The target was an immunity MXAN-0049 protein domain-containing protein from Simiduia, possibly a single domain of it: MAETKKIYSIQANYDGYKSFVLSNDETTLRCKGKPLNWSEPQPIETDEEDVGVPEADISLLNIGSIVINENIKKEYFDVYQDYCEFLPLDNDGKRYFAVNVINVLDCLDMNKSRFNKHGGIIDPVFDLAKIPDNAIFKIKEDNYTNIYCTEAVASKISDARLTGAMIEAFDTNDRPYQNH

The starting design was a 68-residue minibinder: MTKEQYEELLRLLKEQGLDPNKALDAFAERMRAQVSPGEARKAIRAARKALANKFDEAPDAIDELRRR

Folding the sequences together gives this model.
Amino acid sequence: MAETKKIYSIQANYDGYKSFVLSNDETTLRCKGKPLNWSEPQPIETDEEDVGVPEADISLLNIGSIVINENIKKEYFDVYQDYCEFLPLDNDGKRYFAVNVINVLDCLDMNKSRFNKHGGIIDPVFDLAKIPDNAIFKIKEDNYTNIYCTEAVASKISDARLTGAMIEAFDTNDRPYQNH
Amino acid sequence: MTKEQYEELLRLLKEQGLDPNKALDAFAERMRAQVSPGEARKAIRAARKALANKFDEAPDAIDELRRR
Repeated sequence: MAETKKIYSIQANYDGYKSFVLSNDETTLRCKGKPLNWSEPQPIETDEEDVGVPEADISLLNIGSIVINENIKKEYFDVYQDYCEFLPLDNDGKRYFAVNVINVLDCLDMNKSRFNKHGGIIDPVFDLAKIPDNAIFKIKEDNYTNIYCTEAVASKISDARLTGAMIEAFDTNDRPYQNH
Repeated sequence: MTKEQYEELLRLLKEQGLDPNKALDAFAERMRAQVSPGEARKAIRAARKALANKFDEAPDAIDELRRR
């Protein structure tokens, strides 16, 4: 019998690593599954509380995005350029990118997923048939908050041992054969 | 974050239809108007972490807040 495949989320670990903030209070970063008008690099800075705390390969800036440096982008994320915008950021002359995932899939199994009384997702279950291999994506049902990916993507990131990466697994609807 | 600020964040999350980006924007606006820039940055960072890495727990906290 075939093994049940999982879908994964990628998050930035805030514990023990530097986080970034946008230096310009007027700049708005909303990574909600749509392209942004982001023509110029935006300055970022780290919190003073993070003095002595190491920088991670994958860092927190805002909800629905992660921050990577230029080397991490080139080595691990450029292959996914059809799914993501890489929004340029600058910190002290060093180039970073916010990863804005714009690949929105309607791939949540609404019957098997569990929701609270406000409509928030407690336990997502994904419809694997609706998800391409090697995909990075978002869903609308959690307000585009989480970056999801397939096992092939999650394995590449996990095998690279990128610091600051938190990867969580989620169930899929496993239907080996069924007449509809 | 103070308890009062956390409760404000959860109330904003409910008001914004469980959209954490809108809740954070509203929270940030209120902090910038109420406290020093340094305090606001700390509160906003803590709120971002609470929303980004604990999203599935926030709806349950809304239920507790509604019980008064």

The site consisted mostly of target loops. The binder's second and third helices met over the hydrophobic target residue Ile63, with the second also facing the target's basic Arg30. The third ran from an acidic target patch around Asp47, past Tyr14, to the loop carrying Asn116 and His118.

All structures and changes in binding described here were predicted by computation, and none was measured. Each variant was made from, and compared with, the best binder up to that point, called the incumbent.

## Variant 1: N53D

N53D was predicted to be damaging. Asn53, in the binder's third helix, had rested against target Tyr14. Aspartate has a similar shape but adds a negative charge and lacks the amide hydrogen-bond donor. Either difference may have mattered, but the variant could not be placed reliably on the target.

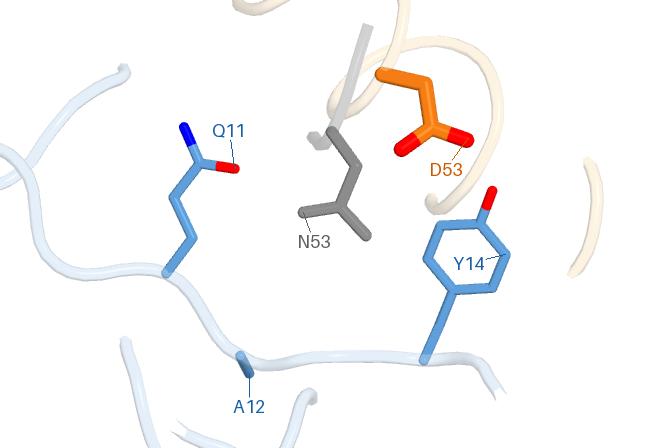
N53D laid onto the earlier design's pose, with the old side chain gray, the new one orange, and target Gln11, Ala12 and Tyr14 blue. Throughout, dashed lines are the polar contacts of just the one model drawn; the discussion ignores those that don't recur across predictions.

## Variant 2: D19R/L24I/R41S

The combination D19R/L24I/R41S was also predicted to be damaging. Binder Asp19 and Arg41 had formed salt bridges with target Lys32 and Glu45, respectively, while binder Leu24 lay against target Ile63. No dependable complex emerged. Placing arginine near the target's lysine plausibly caused repulsion, but that effect was not isolated.

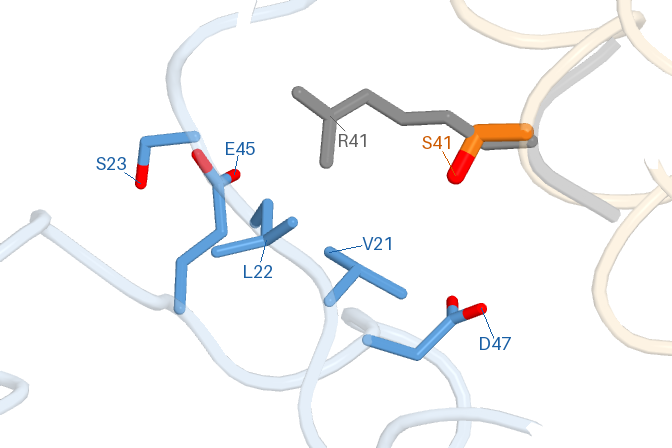
R41S laid onto the earlier pose, near target Val21, Glu45 and Asp47.

## Variant 3: F55Y/P59L

F55Y/P59L was predicted to be strongly advantageous and became the incumbent. Binder Phe55 had lacked a steady partner, whereas tyrosine met target Thr145. Binder Pro59 had leaned on target Asn116; leucine made a backbone hydrogen bond to that residue and contacted target Gly120. Proline has no backbone NH and strains helices, so replacing it may also have steadied the third helix. Neither mutation could be credited alone.

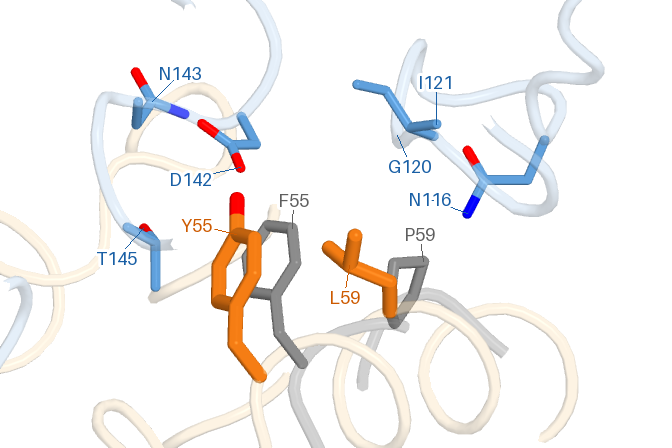
F55Y and P59L with target Asn116, Gly120, Asp142, Asn143 and Thr145.

## Variant 4: P20I/K49Q

Predictions for P20I/K49Q showed a severely damaging effect. Binder Pro20 had contacted target Ile63 and Asn143, while binder Lys49 paired with target Asp47 and lay along Leu60. Proline often suits the beginning of a helix, as here, and glutamine cannot form a salt bridge. Both were plausible losses, though the variant's placement was too uncertain to tell.

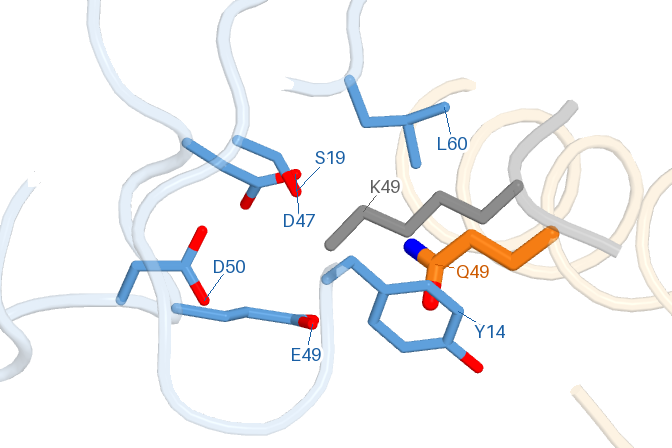
K49Q laid onto the earlier pose, among target Tyr14, Asp47, Asp50 and Leu60.

## Variant 5: D56R

The single mutation D56R was predicted to be advantageous and was carried forward. Asp56, in the binder's third helix, had only grazed target Asn146. Arginine formed a salt bridge with target Glu168, hydrogen-bonded to the backbone of target Ile122 and lay against target Phe170. Its length and positive charge probably suited a surface that a short acid could not use.

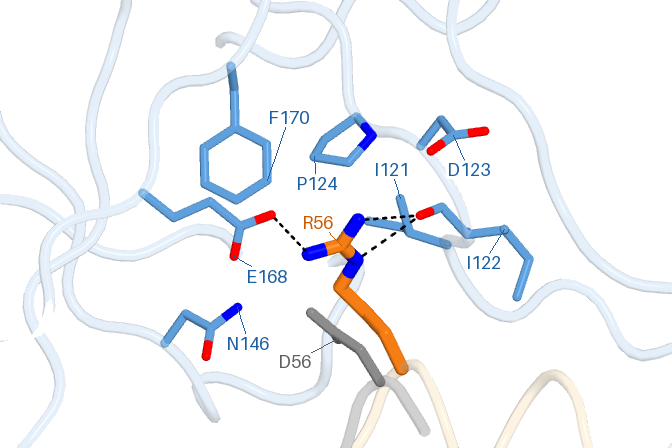
D56R with target Ile122, Asn146, Glu168 and Phe170.

## Variant 6: L59H

L59H was predicted to be damaging. Histidine preserved leucine's interactions with target Asn116 and Gly120, and added hydrogen bonding to Asn116 and the backbone of target Ile121. These richer contacts did not explain the result. Possibly, removing the polar ring from water cost more than its new bonds repaid.

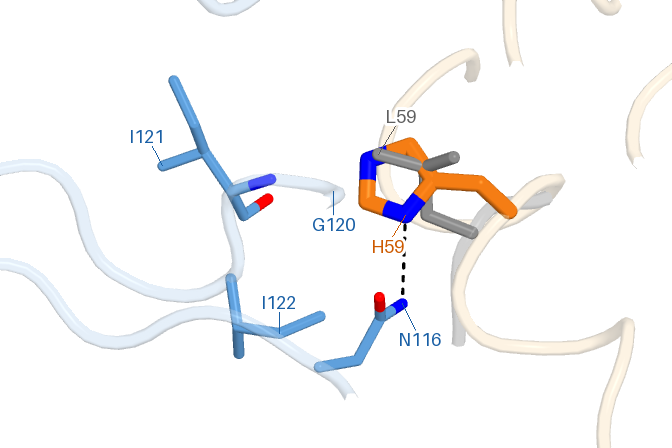
L59H beside target Asn116, Gly120 and Ile121.

## Variant 7: L18I/K42E

Together, L18I/K42E had a damaging predicted effect. In the loop before the binder's second helix, Ile18 kept the backbone hydrogen bond to target Asn143 but contacted target Gly119 instead of His118. Binder Lys42 had brushed target Glu49, while glutamate found no steady partner, and binder Arg41 lost its salt bridge to target Glu48. Altered loop packing or an acid facing acids could have been responsible.

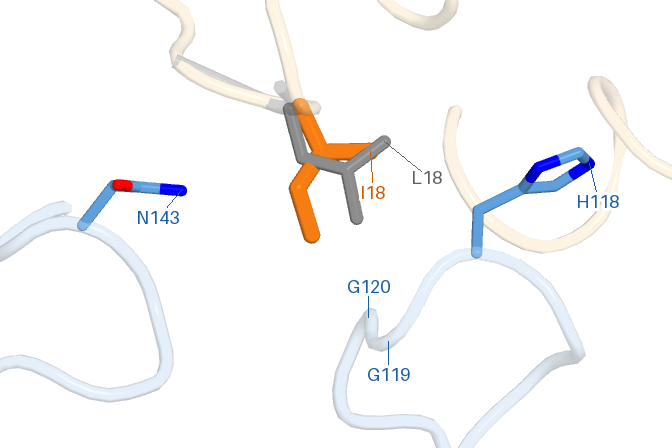
L18I with target His118, Gly119 and Asn143.

## Variant 8: R67D

R67D was predicted to be tolerated, with no clear change, so the incumbent stayed. Neither side chain at this position in the binder's tail made lasting contact with the target, which probably explained why even a charge reversal mattered so little.

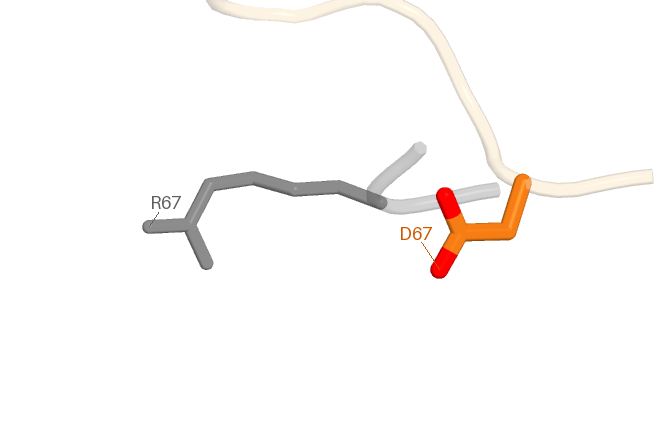
R67D, with the old binder laid onto the new pose and no target residue near enough to draw.

## Variant 9: L18V/R41G

The prediction for L18V/R41G was damaging. Binder Val18 retained the backbone bond to target Asn143 but no longer reached target His118. Glycine removed binder Arg41's salt bridge with target Glu48 and may also have loosened the third helix. Their contributions could not be separated.

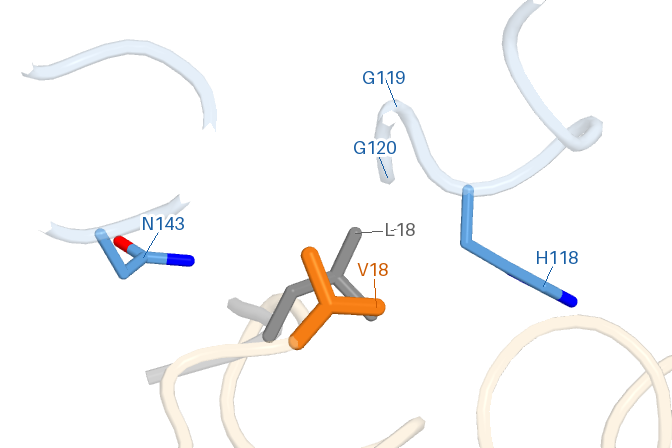
L18V near target His118, Gly119 and Asn143.

## Variant 10: N21H/I62K

N21H/I62K was predicted to be severely damaging. At binder position 21, histidine kept asparagine's contact with target Arg30 and also reached Lys32 and Ile63. At position 62, lysine abandoned isoleucine's packing against target His118. Losing that nonpolar cover was a plausible cause, although the larger histidine might also have fitted poorly.

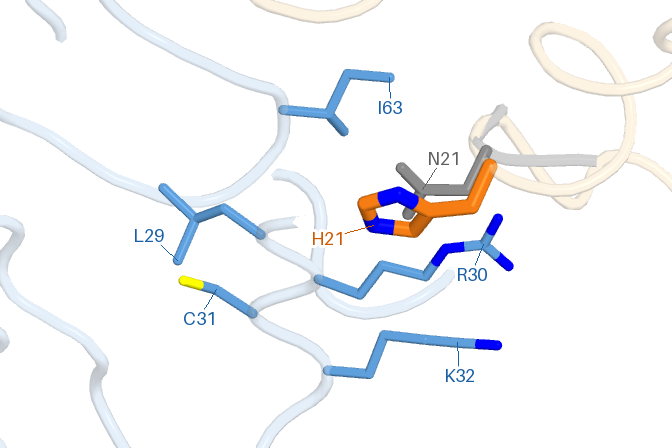
N21H with target Arg30, Lys32 and Ile63.

## Variant 11: L18Q/Y55L/I62S

Combining L18Q/Y55L/I62S was predicted to be highly damaging. Binder Gln18 stayed against target His118 and added a hydrogen bond to Asn116. Binder Leu55 still met target Thr145 but lacked the Asp142 contact and Asn143 hydrogen bond that tyrosine made in the incumbent. Binder Ser62 lost touch with target His118. The losses thus pointed toward positions 55 and 62, without isolating either.

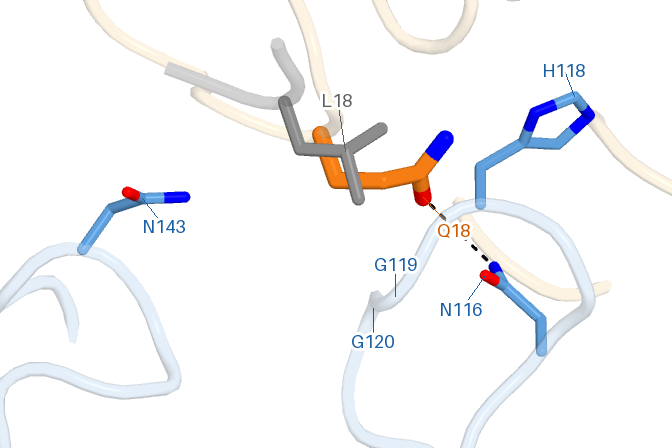
L18Q with target Asn116, His118, Gly120 and Asn143.

## Variant 12: L24K/R48D/L59H

For L24K/R48D/L59H, the predicted effect was severely damaging. The binder shifted on the target, and its His59 kept none of leucine's contacts. Binder Arg48 had lain against target Asn62, which Asp48 only skimmed. Binder Lys24 also grazed Asn62, replacing leucine's light touch on target Ile63. New charges near that hydrophobic residue may have compounded the cost of L59H.

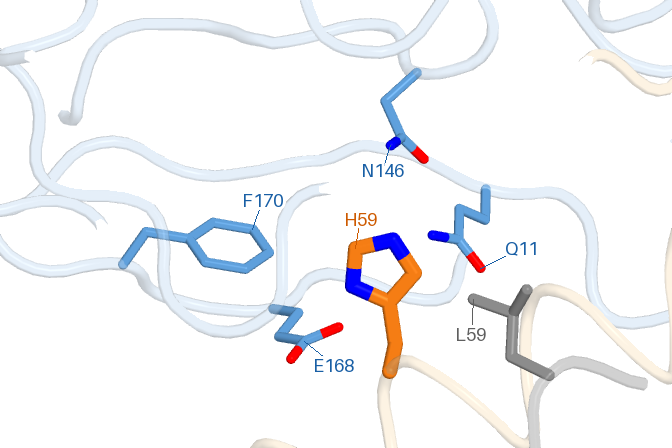
L59H, with the old binder laid onto the new pose, near target Gln11, Asn146, Glu168 and Phe170.

## Variant 13: K54N/D60K/R67D

K54N/D60K/R67D was predicted to be advantageous, and all three mutations entered the incumbent. Their own contacts explained little: binder position 54 still grazed target Tyr14, position 60 still met target Ile122, and position 67 remained free. Nearby, binder Asn53 gained a backbone hydrogen bond to target Gln11. Because R67D alone had been neutral, one or both of the others probably mattered more.

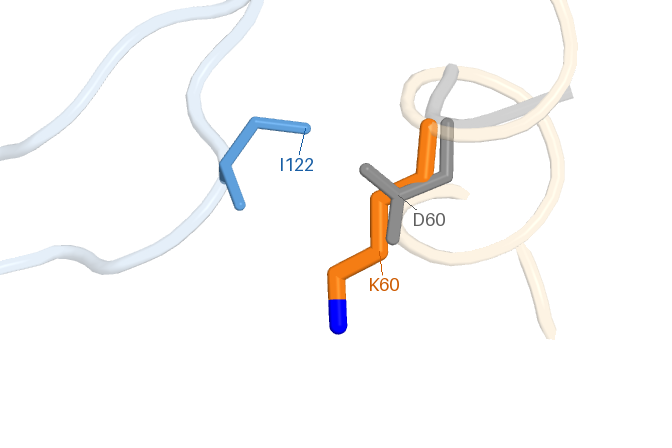
D60K beside target Ile122.

## Variant 14: R45M/I62R

The pair R45M/I62R was predicted to be strongly damaging. Binder Met45 contacted target Val21 and Asp47 but could not reproduce arginine's salt bridge to the latter. Binder Arg62 made only glancing contact with target His118, and interactions elsewhere along the third helix disappeared. Once more, a polar replacement for Ile62 accompanied a large predicted loss.

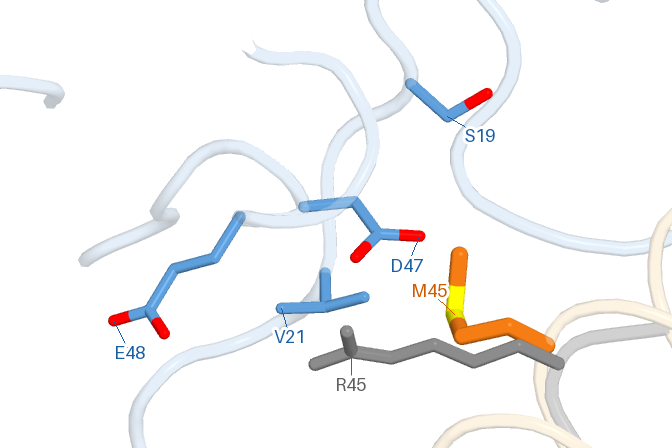
R45M with target Ser19, Val21, Asp47 and Glu48.

## Variant 15: L18K/L59M/K60M

L18K/L59M/K60M was predicted to be tolerated but offered no advantage and was not kept. Binder Lys18 maintained contact with target His118 and hydrogen-bonded to its backbone. Binder Met59 preserved leucine's interactions and reached target Ile121, while binder Met60 stayed on target Ile122. Long, flexible side chains apparently supplied comparable packing.

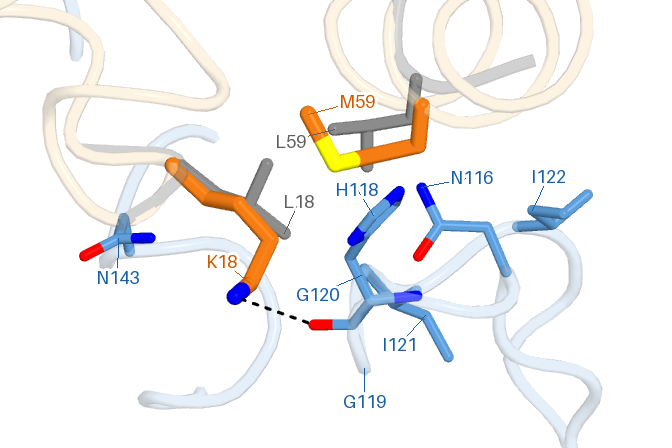
L18K and L59M with target Asn116, His118, Gly120, Ile121 and Asn143.

## Variant 16: L18N/D19Q

Also predicted to be tolerated, L18N/D19Q left the incumbent in place. Binder Asn18 traded packing against target His118 for a hydrogen bond to its backbone, while keeping the bond to target Asn143. Binder Gln19 gave up aspartate's salt bridge with target Lys32, suggesting that the bridge was dispensable or its loss was offset.

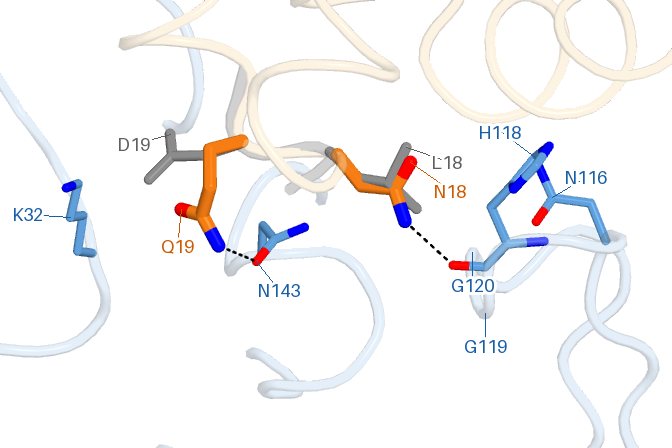
L18N and D19Q with target Lys32, His118 and Asn143.

## Variant 17: L24R/L51W/N53Q

L24R/L51W/N53Q was predicted to be damaging. Binder Arg24 left target Ile63, whereas the bulky Trp51 stayed against it. Binder Gln53 retained target Ala12 and Tyr14 and reached Met166, but lost the bond to Gln11. Binder Arg45 also lost its salt bridge with target Asp47, perhaps because the larger side chains changed how the helices sat.

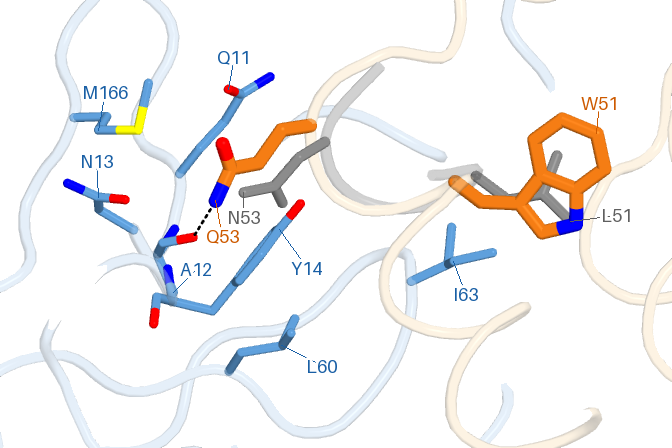
L51W and N53Q with target Gln11, Ala12, Tyr14, Ile63 and Met166.

## The resulting design

The best design overall was variant 13, carrying K54N/F55Y/D56R/P59L/D60K/R67D and predicted to bind far better than the start: MTKEQYEELLRLLKEQGLDPNKALDAFAERMRAQVSPGEARKAIRAARKALANNYREALKAIDELRDR

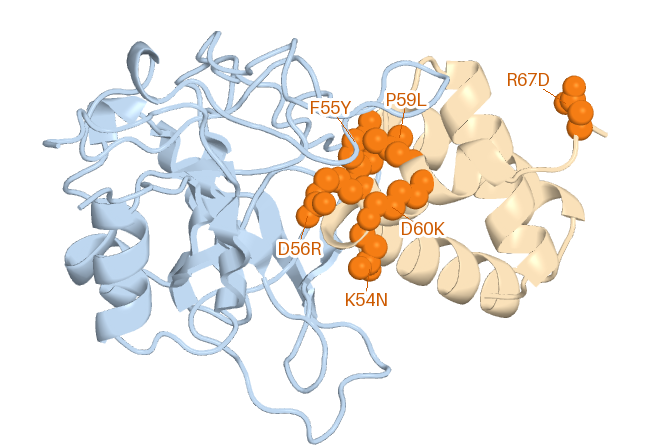
The whole final complex, with the target pale blue, the binder pale orange and side chains differing from the start as orange spheres.

## What this target wants

The predictions favored a third helix carrying most of the interface. The clearest single preference was for arginine at binder position 56, reaching target Glu168, Phe170 and the Ile122 backbone. Binder Tyr55 and Leu59 were favored as a pair, the former beside target Asp142, Asn143 and Thr145. Position 59 appeared to prefer a nonpolar, helix-compatible side chain, since methionine was tolerated in combination and histidine was damaging alone.

The favored designs also kept binder Pro20, Leu24 and Leu51 around target Ile63, binder Ile62 against target His118, and binder Asn53 beside target Tyr14. Basic binder residues remained at positions 45, 48 and 49, with Arg45 pairing with target Asp47. Most of that evidence came from combined mutations, so individual requirements remained inferences. Binder position 18 accepted lysine or asparagine, both still engaging target His118, and position 67 accepted either charge.

The predictions argued against aspartate at binder position 53 and, less directly, against beta-branched residues at 18, polar residues at 62, new charges beside target Ile63 and removal of positive charge facing the acidic patch. They favored side chains suited to their surroundings over those that merely added contacts.